Student: The target is the toxin CcdB: MQYHAYRNGSNSKEYPYLIDVQSDLIDLLETRMVIPLVPLAYAQHQVPVRISPIIDIEGDSFILMTSEMASVPLSILKEQICSVENQRQVIKDAVDFLFDGF

The starting nanobody, numbered sequentially along its chain, is: QVQLVESGGGMVQPGGSLRLSCAASGFNFRYSEMSWVRRAPGKGPEWVSTIDPDGSDTDYADSVKGRFTISRDNAKNTLYLQMNSLKPEDTALYYCAKPSPFNRKIAAYWGQGTQVTVSS

Backbone model:
């Protein structure tokens, strides 16, 4: 579901959550487009803020790794954690910057 | 740029040991998961081992468990693979890898590899 956070089904500690950024009107039977989150404590100091904004999940802060966006199987999106709809514009701006450079 | 440079490969007899090293640069190594992947002649890539950023949690393929030990030195940005009790089946090109965010057994970035050959 678009603008929802999922626990990463790969069980990665570096990338604990995935954000679904694919429109709910685009129903691909096997995959969704996602962006991984990195805990703020793990963030590189050289990562650009605009393309890699801070996203809050249940009171903790993460870096949205927009340039690592990918299509993933539905099997890794089994545990939905919460909605991030209230942060939609921050996520959309990062995605627009990735594709359009503004 | 992510750069991963493997070394320490060579020829050994069955039962021998080797220690592989991987020098990492171009990313924050201390906060990254790291892996070893190998490719035997005529076969596809095989995941060997993964280590968490602080080294507290490690995982191994069943084929190498008990014989291989992954470790890291975050002060030197270096990943290691200690390979003991080597078998001819371990003959492969060994890659240091930064795993995919979505599957820890798949490499997102890898080096050029270092050849390990186990034969009498």
């Amino acid at each position: 579901m678009q603008y929802h956070a999922y626990r990463n089904g790969s069980n990665s500690k570096e990338y604990p959550y995935l954000i679904d950024v694919q429109s709910d009107l685009i129903d691909l039977l096997e995959t969704r487009m996602v962006i991984p989150l990195v805990p703020l404590a793990y963030a590189q100091h050289q990562v650009p803020v605009r393309i890699s904004p801070i996203i809050d999940i249940e009171g903790d802060s993460f870096i949205l790794m927009t340039s690592e966006m990918a299509s993933v199987p539905l099997s890794i999106l089994k545990e939905q954690i919460c909605s991030v709809e209230n942060q939609r514009q921050v996520i959309k701006d990062a995605v627009d910057f990735l594709f359009d450079g503004f | 740029q992510v750069q991963l440079v493997e070394s320490g490969g060579g020829m050994v007899q069955p039962g021998g040991s080797l220690r592989l090293s991987c020098a990492a640069s171009g990313f924050n190594f201390r906060y990254s998961e790291m892996s070893w992947v190998r490719r035997a002649p005529g076969k596809g890539p095989e995941w060997v081992s993964t280590i968490d950023p602080d080294g507290s949690d490690t995982d191994y393929a069943d084929s190498v468990k008990g014989r291989f030990t992954i470790s890291r030195d975050n002060a030197k940005n270096t990943l290691y693979l200690q390979m003991n009790s080597l078998k001819p089946e371990d003959t492969a090109l060994y890659y240091c890898a930064k795993p995919s965010p979505f599957n820890r057994k798949i490499a997102a970035y890898w080096g050029q590899g270092t050849q390990v050959t186990v034969s009498s």

All structures and outcomes here are computed predictions, not measurements.

In the first round, is predicted binding worse or better with Phe27Tyr/Asp57Leu/Pro101Glu?

Tutor: Far worse. Pro101 rests against target Tyr15 and Pro36, its backbone hydrogen-bonding to Asn8 and Ser10, whereas the variant has no reliable pose. A charge may suit that nonpolar patch poorly, though the other swaps could contribute.

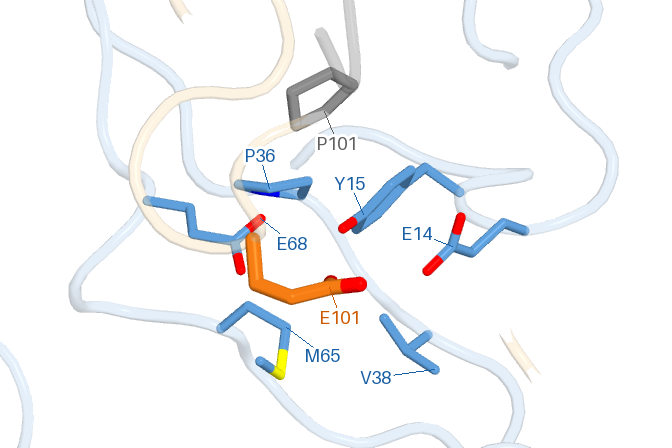
Pro101Glu laid onto the earlier pose, old side chain gray and new orange, with target residues including Tyr15 and Pro36 in blue. Dashes in these pictures mark polar contacts in a single prediction; the text goes by what most predictions agree on, which may be fewer bonds.

Student: Does Ser32Tyr/Glu33Tyr/Phe102His undermine what the parent sequence, our best so far, does well?

Tutor: Yes, severely, and no convincing complex is predicted. Phe102 sits among target Leu18, Val34, Pro36, Ala70, Val72 and Ile76, a greasy surface that may disfavor polar histidine. Removing Glu33's hydrogen bond to target Ser12 could also matter.

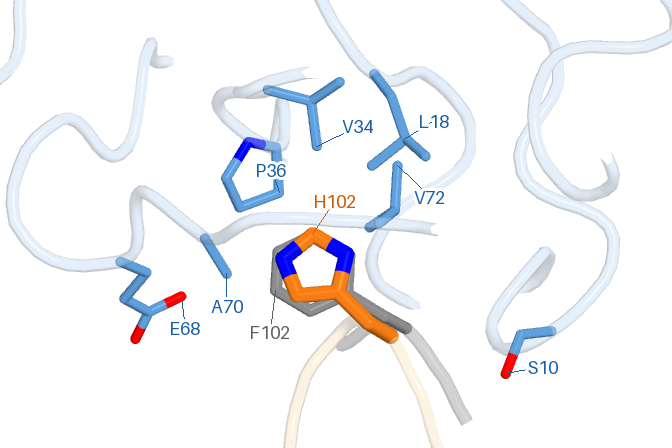
Phe102His beside target Leu18, Val34 and Val72.

Student: Is binding preserved in Glu33Lys/Asp57Tyr/Pro101Leu?

Tutor: No, predicted binding falls sharply. Lysine might complement target Glu14, but it replaces a side chain that hydrogen-bonds to target Ser12 and the Lys13 backbone. Without a dependable pose, the cause stays open.

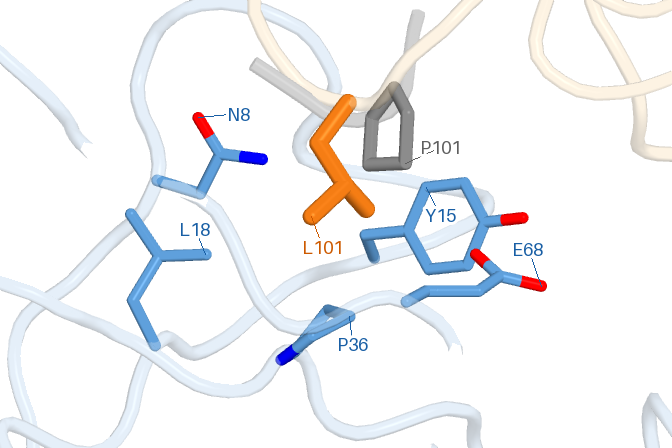
Pro101Leu beside target Tyr15 and Pro36.

Student: If Asn28Tyr/Lys98Arg/Phe102Leu were built, would it beat the parent sequence?

Tutor: Probably not; it should fall far short, and its placement is uncertain. Asn28 originally touches target Gln44, while Lys98 pairs with target Glu14. Keeping position 98 positive and 102 hydrophobic is apparently insufficient here.

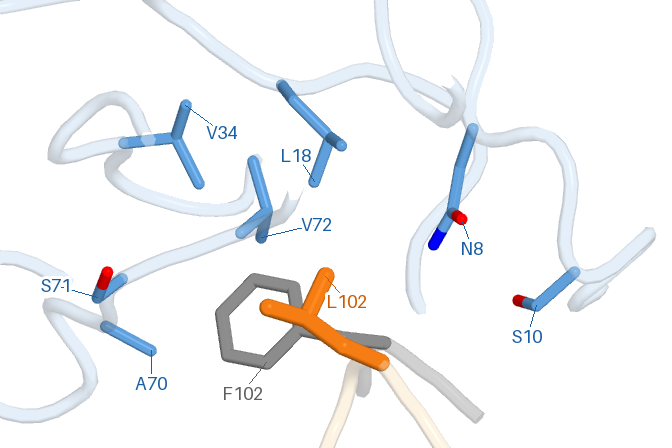
Phe102Leu beside target Leu18, Val34 and Ala70.

Student: Is binding better after Tyr31Pro/Asp57Leu/Asn103Tyr, or not?

Tutor: It's predicted to be worse, with no settled pose. Proline removes the ring lying against target Tyr42 and may distort the binder's CDR1 loop. The other replaced residues only graze the target.

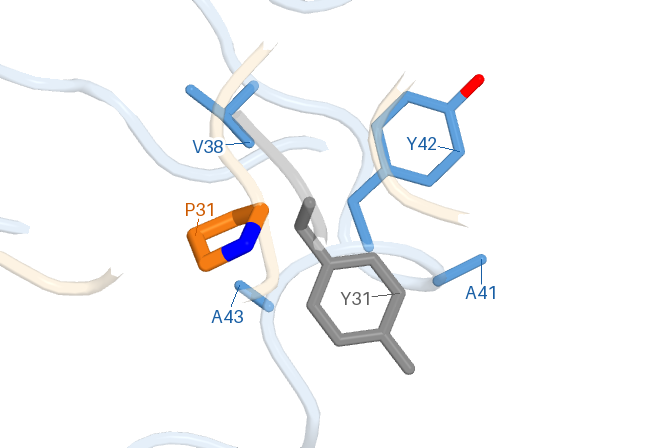
Tyr31Pro beside target Tyr42.

Student: Could Phe27Lys/Tyr31Asn/Pro101Met weaken the interaction?

Tutor: Yes, a large loss is predicted. The binder gives up its ring against target Tyr42 and its rigid proline against target Tyr15. Either could matter, but the new contacts are unresolved.

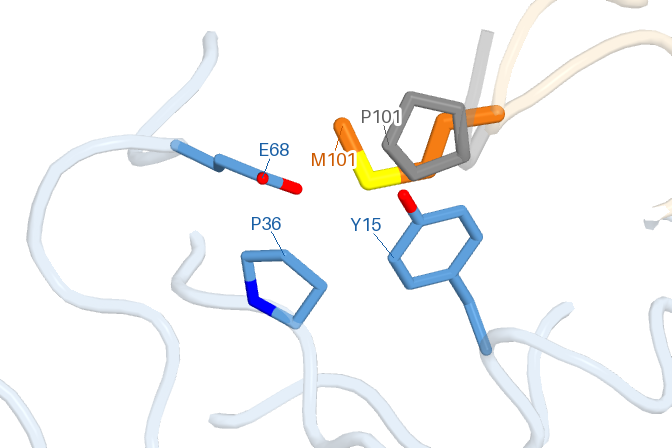
Pro101Met beside target Tyr15, Pro36 and Glu68.

Student: Is binding worse or better with Ser32Lys/Glu33Asn/Lys98Arg?

Tutor: Worse, as modelled. Target Glu14 gains a salt bridge from Lys32, keeps one with Arg98, and hydrogen-bonds to Asn33 instead of facing another acid. That looks favorable, so the cost may lie elsewhere: binder Pro101 loses target Ser10, and binder Phe102 loses target Ile76.

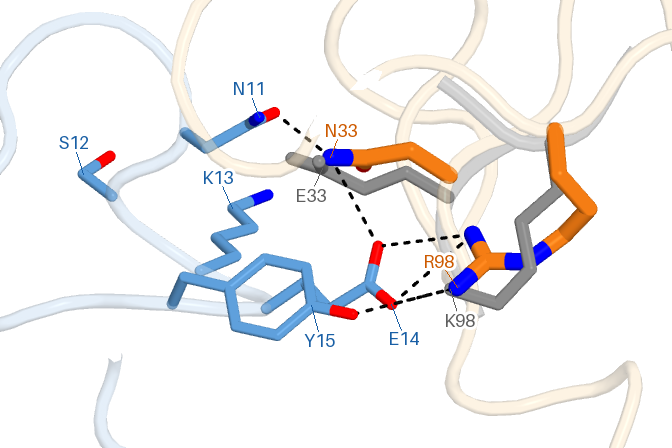
Glu33Asn/Lys98Arg beside target Asn11, Glu14 and Tyr15.

Student: Does Glu33Ala/Pro101Trp/Phe102Pro undermine the parent sequence?

Tutor: Yes, predicted binding drops. In a shifted pose, Trp101 reaches target Leu18 and Val34, but Pro102 covers only target Ala70 and Val72, and Ala33 keeps just a backbone bond to target Glu14. Tryptophan's extra reach may not repay those losses.

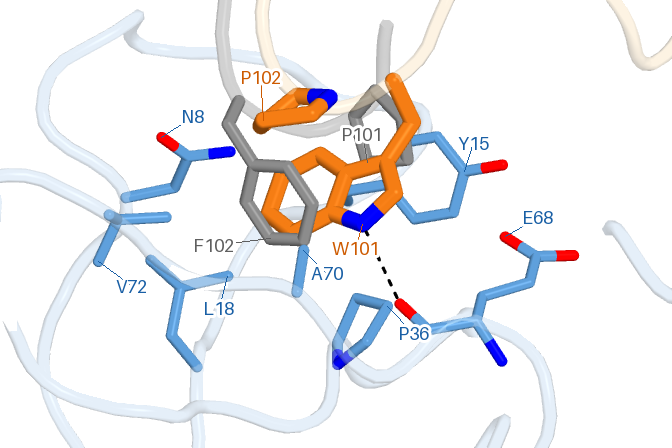
Pro101Trp/Phe102Pro beside target Tyr15, Leu18 and Val72.

Student: Is binding preserved in Phe102Leu/Asn103Tyr/Arg104Ser?

Tutor: No, it's predicted to decline. The smaller Leu102 loses target Pro36 and Ile76, although Tyr103 picks up the latter and Ser104's backbone bonds to target Ser10. Binder Glu33 also releases target Ser12 and Lys13, which may add to the cost.

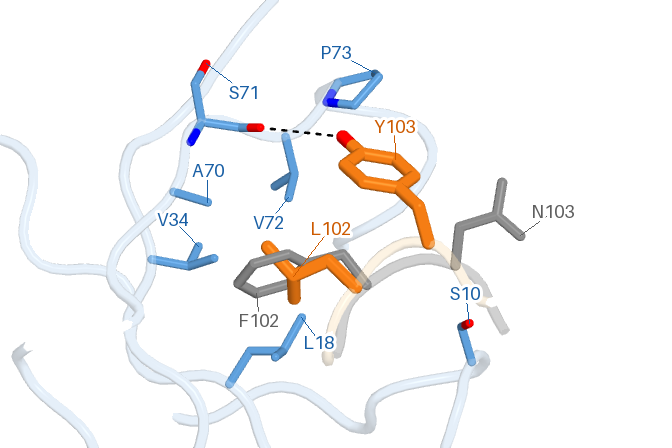
Phe102Leu/Asn103Tyr beside target Leu18, Val34 and Val72.

Student: Would Phe27Asn/Lys98Phe/Arg104Ser, if built, outperform the parent sequence?

Tutor: Probably not; it's expected to do much worse and has no trustworthy pose. Phenylalanine cannot supply Lys98's salt bridge to target Glu14 or its hydrogen bond to target Tyr15, a plausible part of the explanation.

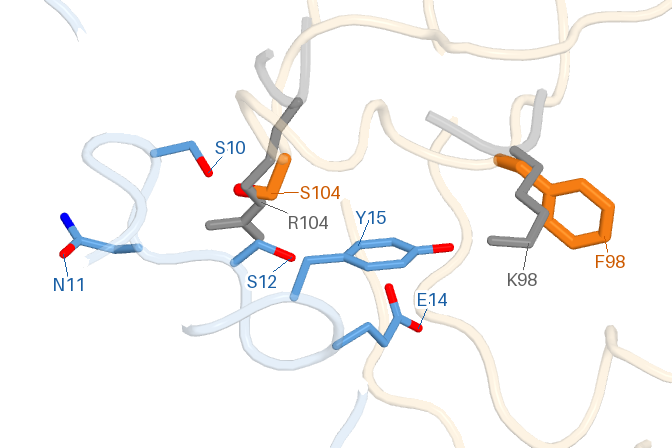
Lys98Phe/Arg104Ser beside target Ser10, Glu14 and Tyr15.

Student: Is binding better after Pro101Leu/Asn103Trp/Arg104Ser, or not?

Tutor: It's far worse in the prediction, with no clear docking. Pro101 fits against target Tyr15, while Asn103 and Arg104 skim target Ser10. Replacing them together may reshape the binder's CDR3 loop.

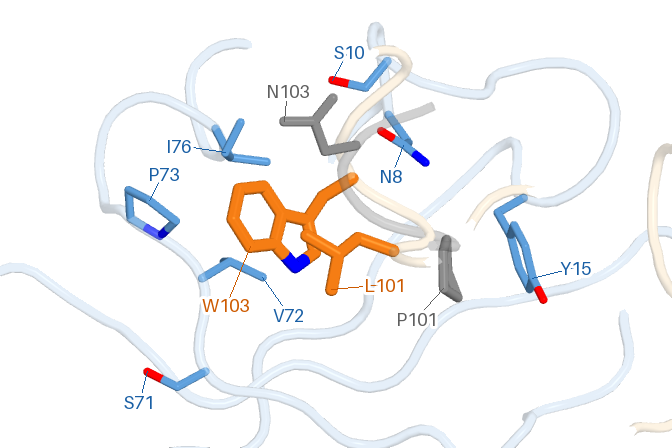
Pro101Leu/Asn103Trp beside target Ser10, Tyr15 and Val72.

Student: Could Pro101Tyr/Asn103Asp/Lys105Arg weaken the interaction?

Tutor: Unlikely; it's predicted to strengthen it, and becomes the parent sequence. Tyr101 keeps proline's contacts, adds target Leu18, and hydrogen-bonds to the target backbone at Glu68 and Ala70. A hydroxyl-tipped ring seems suited to a nonpolar patch edged with exposed backbone. Asp103 and Arg105 make no lasting contact, though they could help indirectly.

The pose also shifts. Binder Phe27 gains a backbone bond to target His45, and binder Asn28 bonds to target Gln44 and Gln46, while binder Glu33 leaves target Ser12 and Lys13.

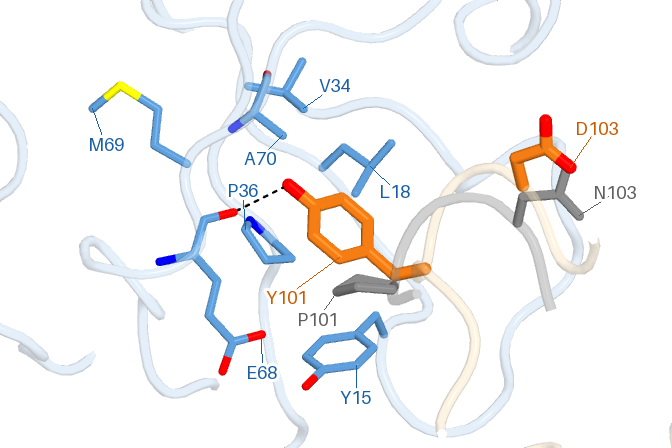
Pro101Tyr/Asn103Asp with target Tyr15, Leu18, Glu68 and Ala70.

Student: Against that parent sequence, is binding worse or better with Asn28Pro/Tyr101Trp/Ala108Ser?

Tutor: Worse, by prediction. Trp101 covers more hydrophobic residues but loses hydrogen bonds to target Asn8, Ser10 and Ala70. Pro28 trades bonds to target Gln44 and Gln46 for contact with Tyr42, and binder Ser108 stays clear. Added packing seems a poor substitute for those bonds.

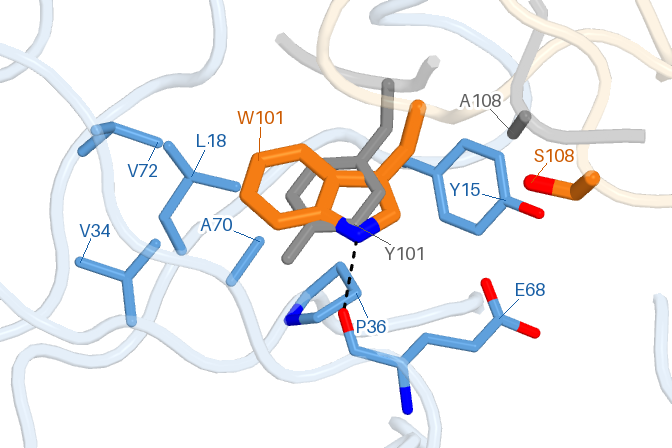
Tyr101Trp/Ala108Ser with target Tyr15, Val34 and Ala70.

Student: Does Glu33Asp/Pro53Trp/Ala107Pro undermine what the parent sequence does well?

Tutor: No, it's predicted to build on it, and these swaps carry forward. Pro53 only brushes target Lys13, whereas Trp53 lies against it, plausibly because a broad ring suits lysine's hydrocarbon stem. Binder Phe27 loses its bond to target His45. Positions 33 and 107 have no persistent contact before or after, but might influence loop shape.

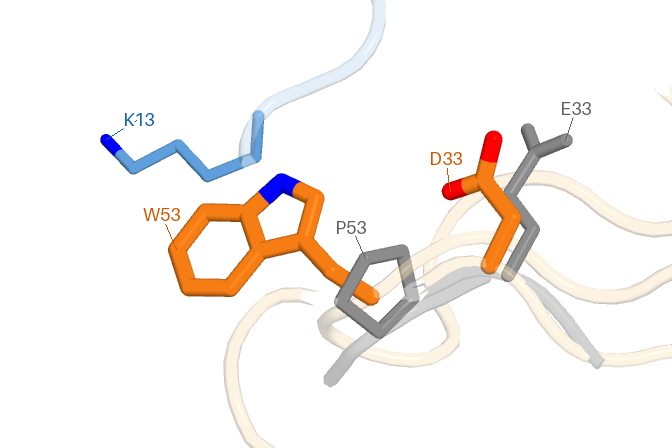
Glu33Asp/Pro53Trp with target Lys13.

Student: Is binding preserved in Trp53Pro/Asp57Glu/Tyr101Pro?

Tutor: No, predicted binding is reduced. Pro101 cannot make tyrosine's bonds to target Glu68 and Ala70, and binder Tyr31 loses its hold on target Lys13 and Glu14. Glu57 stays unengaged. Pro53 still touches target Lys13, and binder Asp52 and Asp54 gain salt bridges there, apparently without compensating.

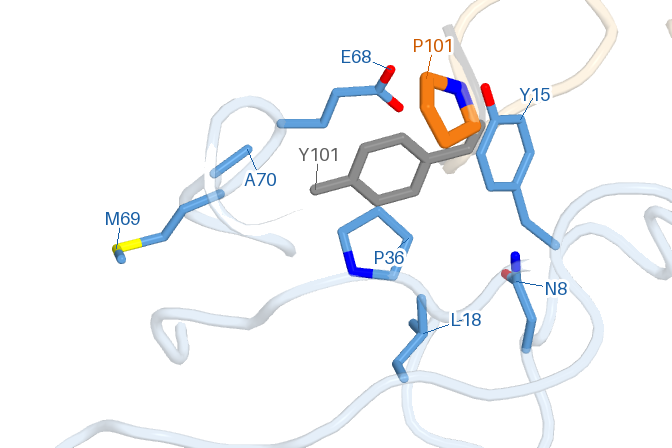
Tyr101Pro beside target Tyr15, Glu68 and Ala70.

Student: Assuming Trp53Pro/Tyr101Pro/Pro107Ala were built, would it beat the parent sequence?

Tutor: Probably not; it's expected to fall short. The bonds to target Glu68 and Ala70 disappear again, although binder Asp33 gains one to target Ser12. Position 107 remains off the interface, so suspicion falls on the missing aromatic rings.

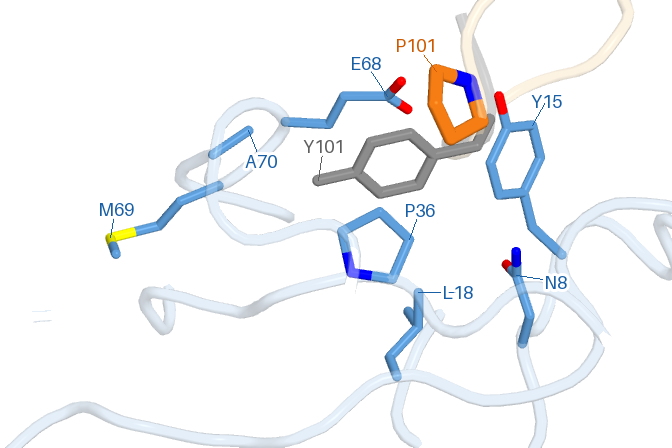
Tyr101Pro beside target Leu18, Pro36 and Glu68.

Student: Is binding better after Asp52Ser/Trp53Pro/Tyr101Pro, or not?

Tutor: It's computed to be much worse. The same rings go, the pose moves, and binder Asp33 approaches the like-charged target Glu14. Ser52 also cannot form the salt bridge to target Lys13 that may have cushioned the previous two rounds.

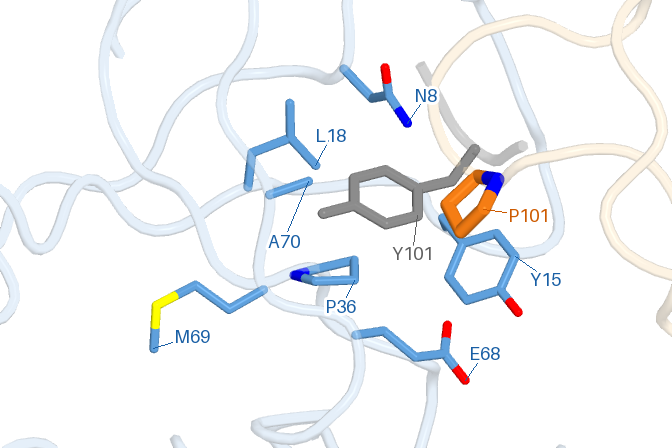
Tyr101Pro beside target Asn8, Tyr15 and Ala70.

Student: Could Asn28Pro/Trp53Asp/Tyr101Trp weaken the interaction?

Tutor: Yes, predicted binding drops steeply. Asp53 forms a salt bridge with target Lys13, but Pro28 forfeits bonds to target Tyr42, Gln44 and Gln46, and Trp101 those to target Asn8 and Ala70. Binder Tyr31 also loses target Lys13 and Glu14. These losses seemingly outweigh the charge pairing.

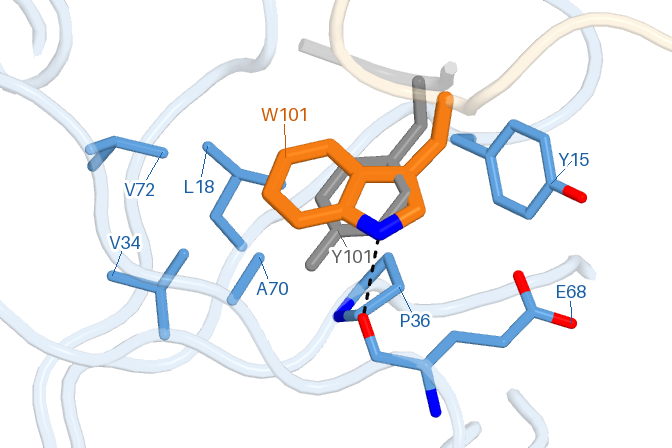
Tyr101Trp beside target Leu18, Val34 and Ala70.

Student: Is binding worse or better with Asn28Asp/Tyr31Gln/Phe102Arg?

Tutor: Far worse, as predicted. Asp28 loses asparagine's hydrogen bonds, probably because its side chain cannot donate them. Gln31 retains only target Tyr42. Arg102 adds a bond to the target's Ser71 backbone, but brings a charged side chain against nonpolar Ala70 and Val72.

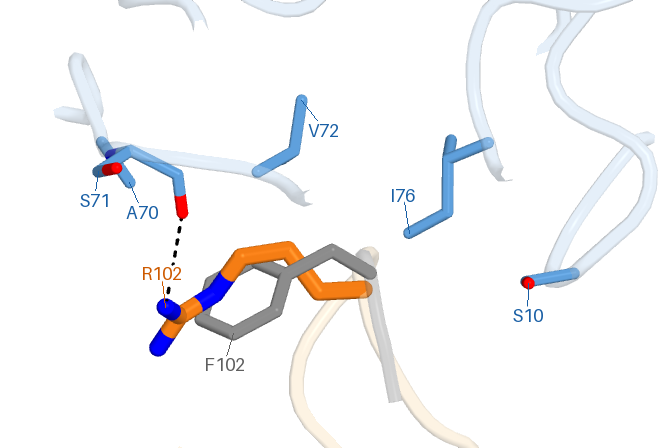
Phe102Arg beside target Ala70, Ser71 and Val72.

Student: Which design is best overall?

Tutor: The one carrying Glu33Asp/Pro53Trp/Pro101Tyr/Asn103Asp/Lys105Arg/Ala107Pro. It is predicted to bind far better than the start, with a confidently modelled interface: QVQLVESGGGMVQPGGSLRLSCAASGFNFRYSDMSWVRRAPGKGPEWVSTIDWDGSDTDYADSVKGRFTISRDNAKNTLYLQMNSLKPEDTALYYCAKPSYFDRRIPAYWGQGTQVTVSS

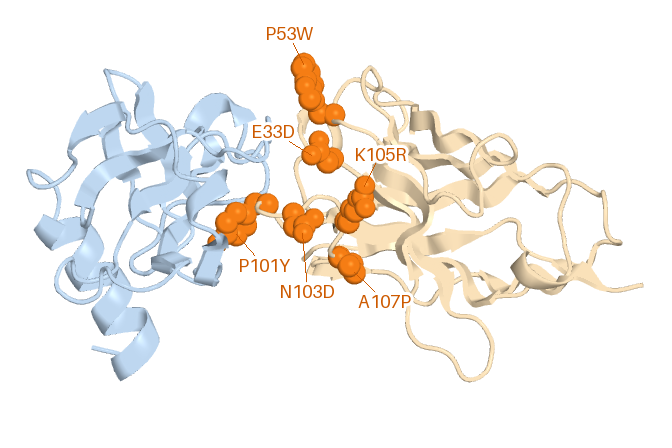
The final complex, with the target pale blue, the binder pale orange and side chains that differ from the start as orange spheres.

Student: So what does this target want from a binder?

Tutor: The predictions favor tyrosine at 101, covering target Tyr15, Leu18 and Pro36 while bonding to the Glu68 and Ala70 backbone. Beside it, they favor phenylalanine at 102 against target Ala70 and Val72, and lysine at 98 for target Glu14 and Tyr15.

In the other loops, they favor a hydrogen-bond donor, asparagine, at 28 for target Tyr42, Gln44 and Gln46, tyrosine at 31 against target Lys13, Glu14 and Tyr42, and tryptophan at 53 on target Lys13.

They disfavor designs that put charge at 101 or 102, trade hydrogen bonds for bulk, or give up aromatic rings for salt bridges. Because every round combines swaps, each preference remains an inference.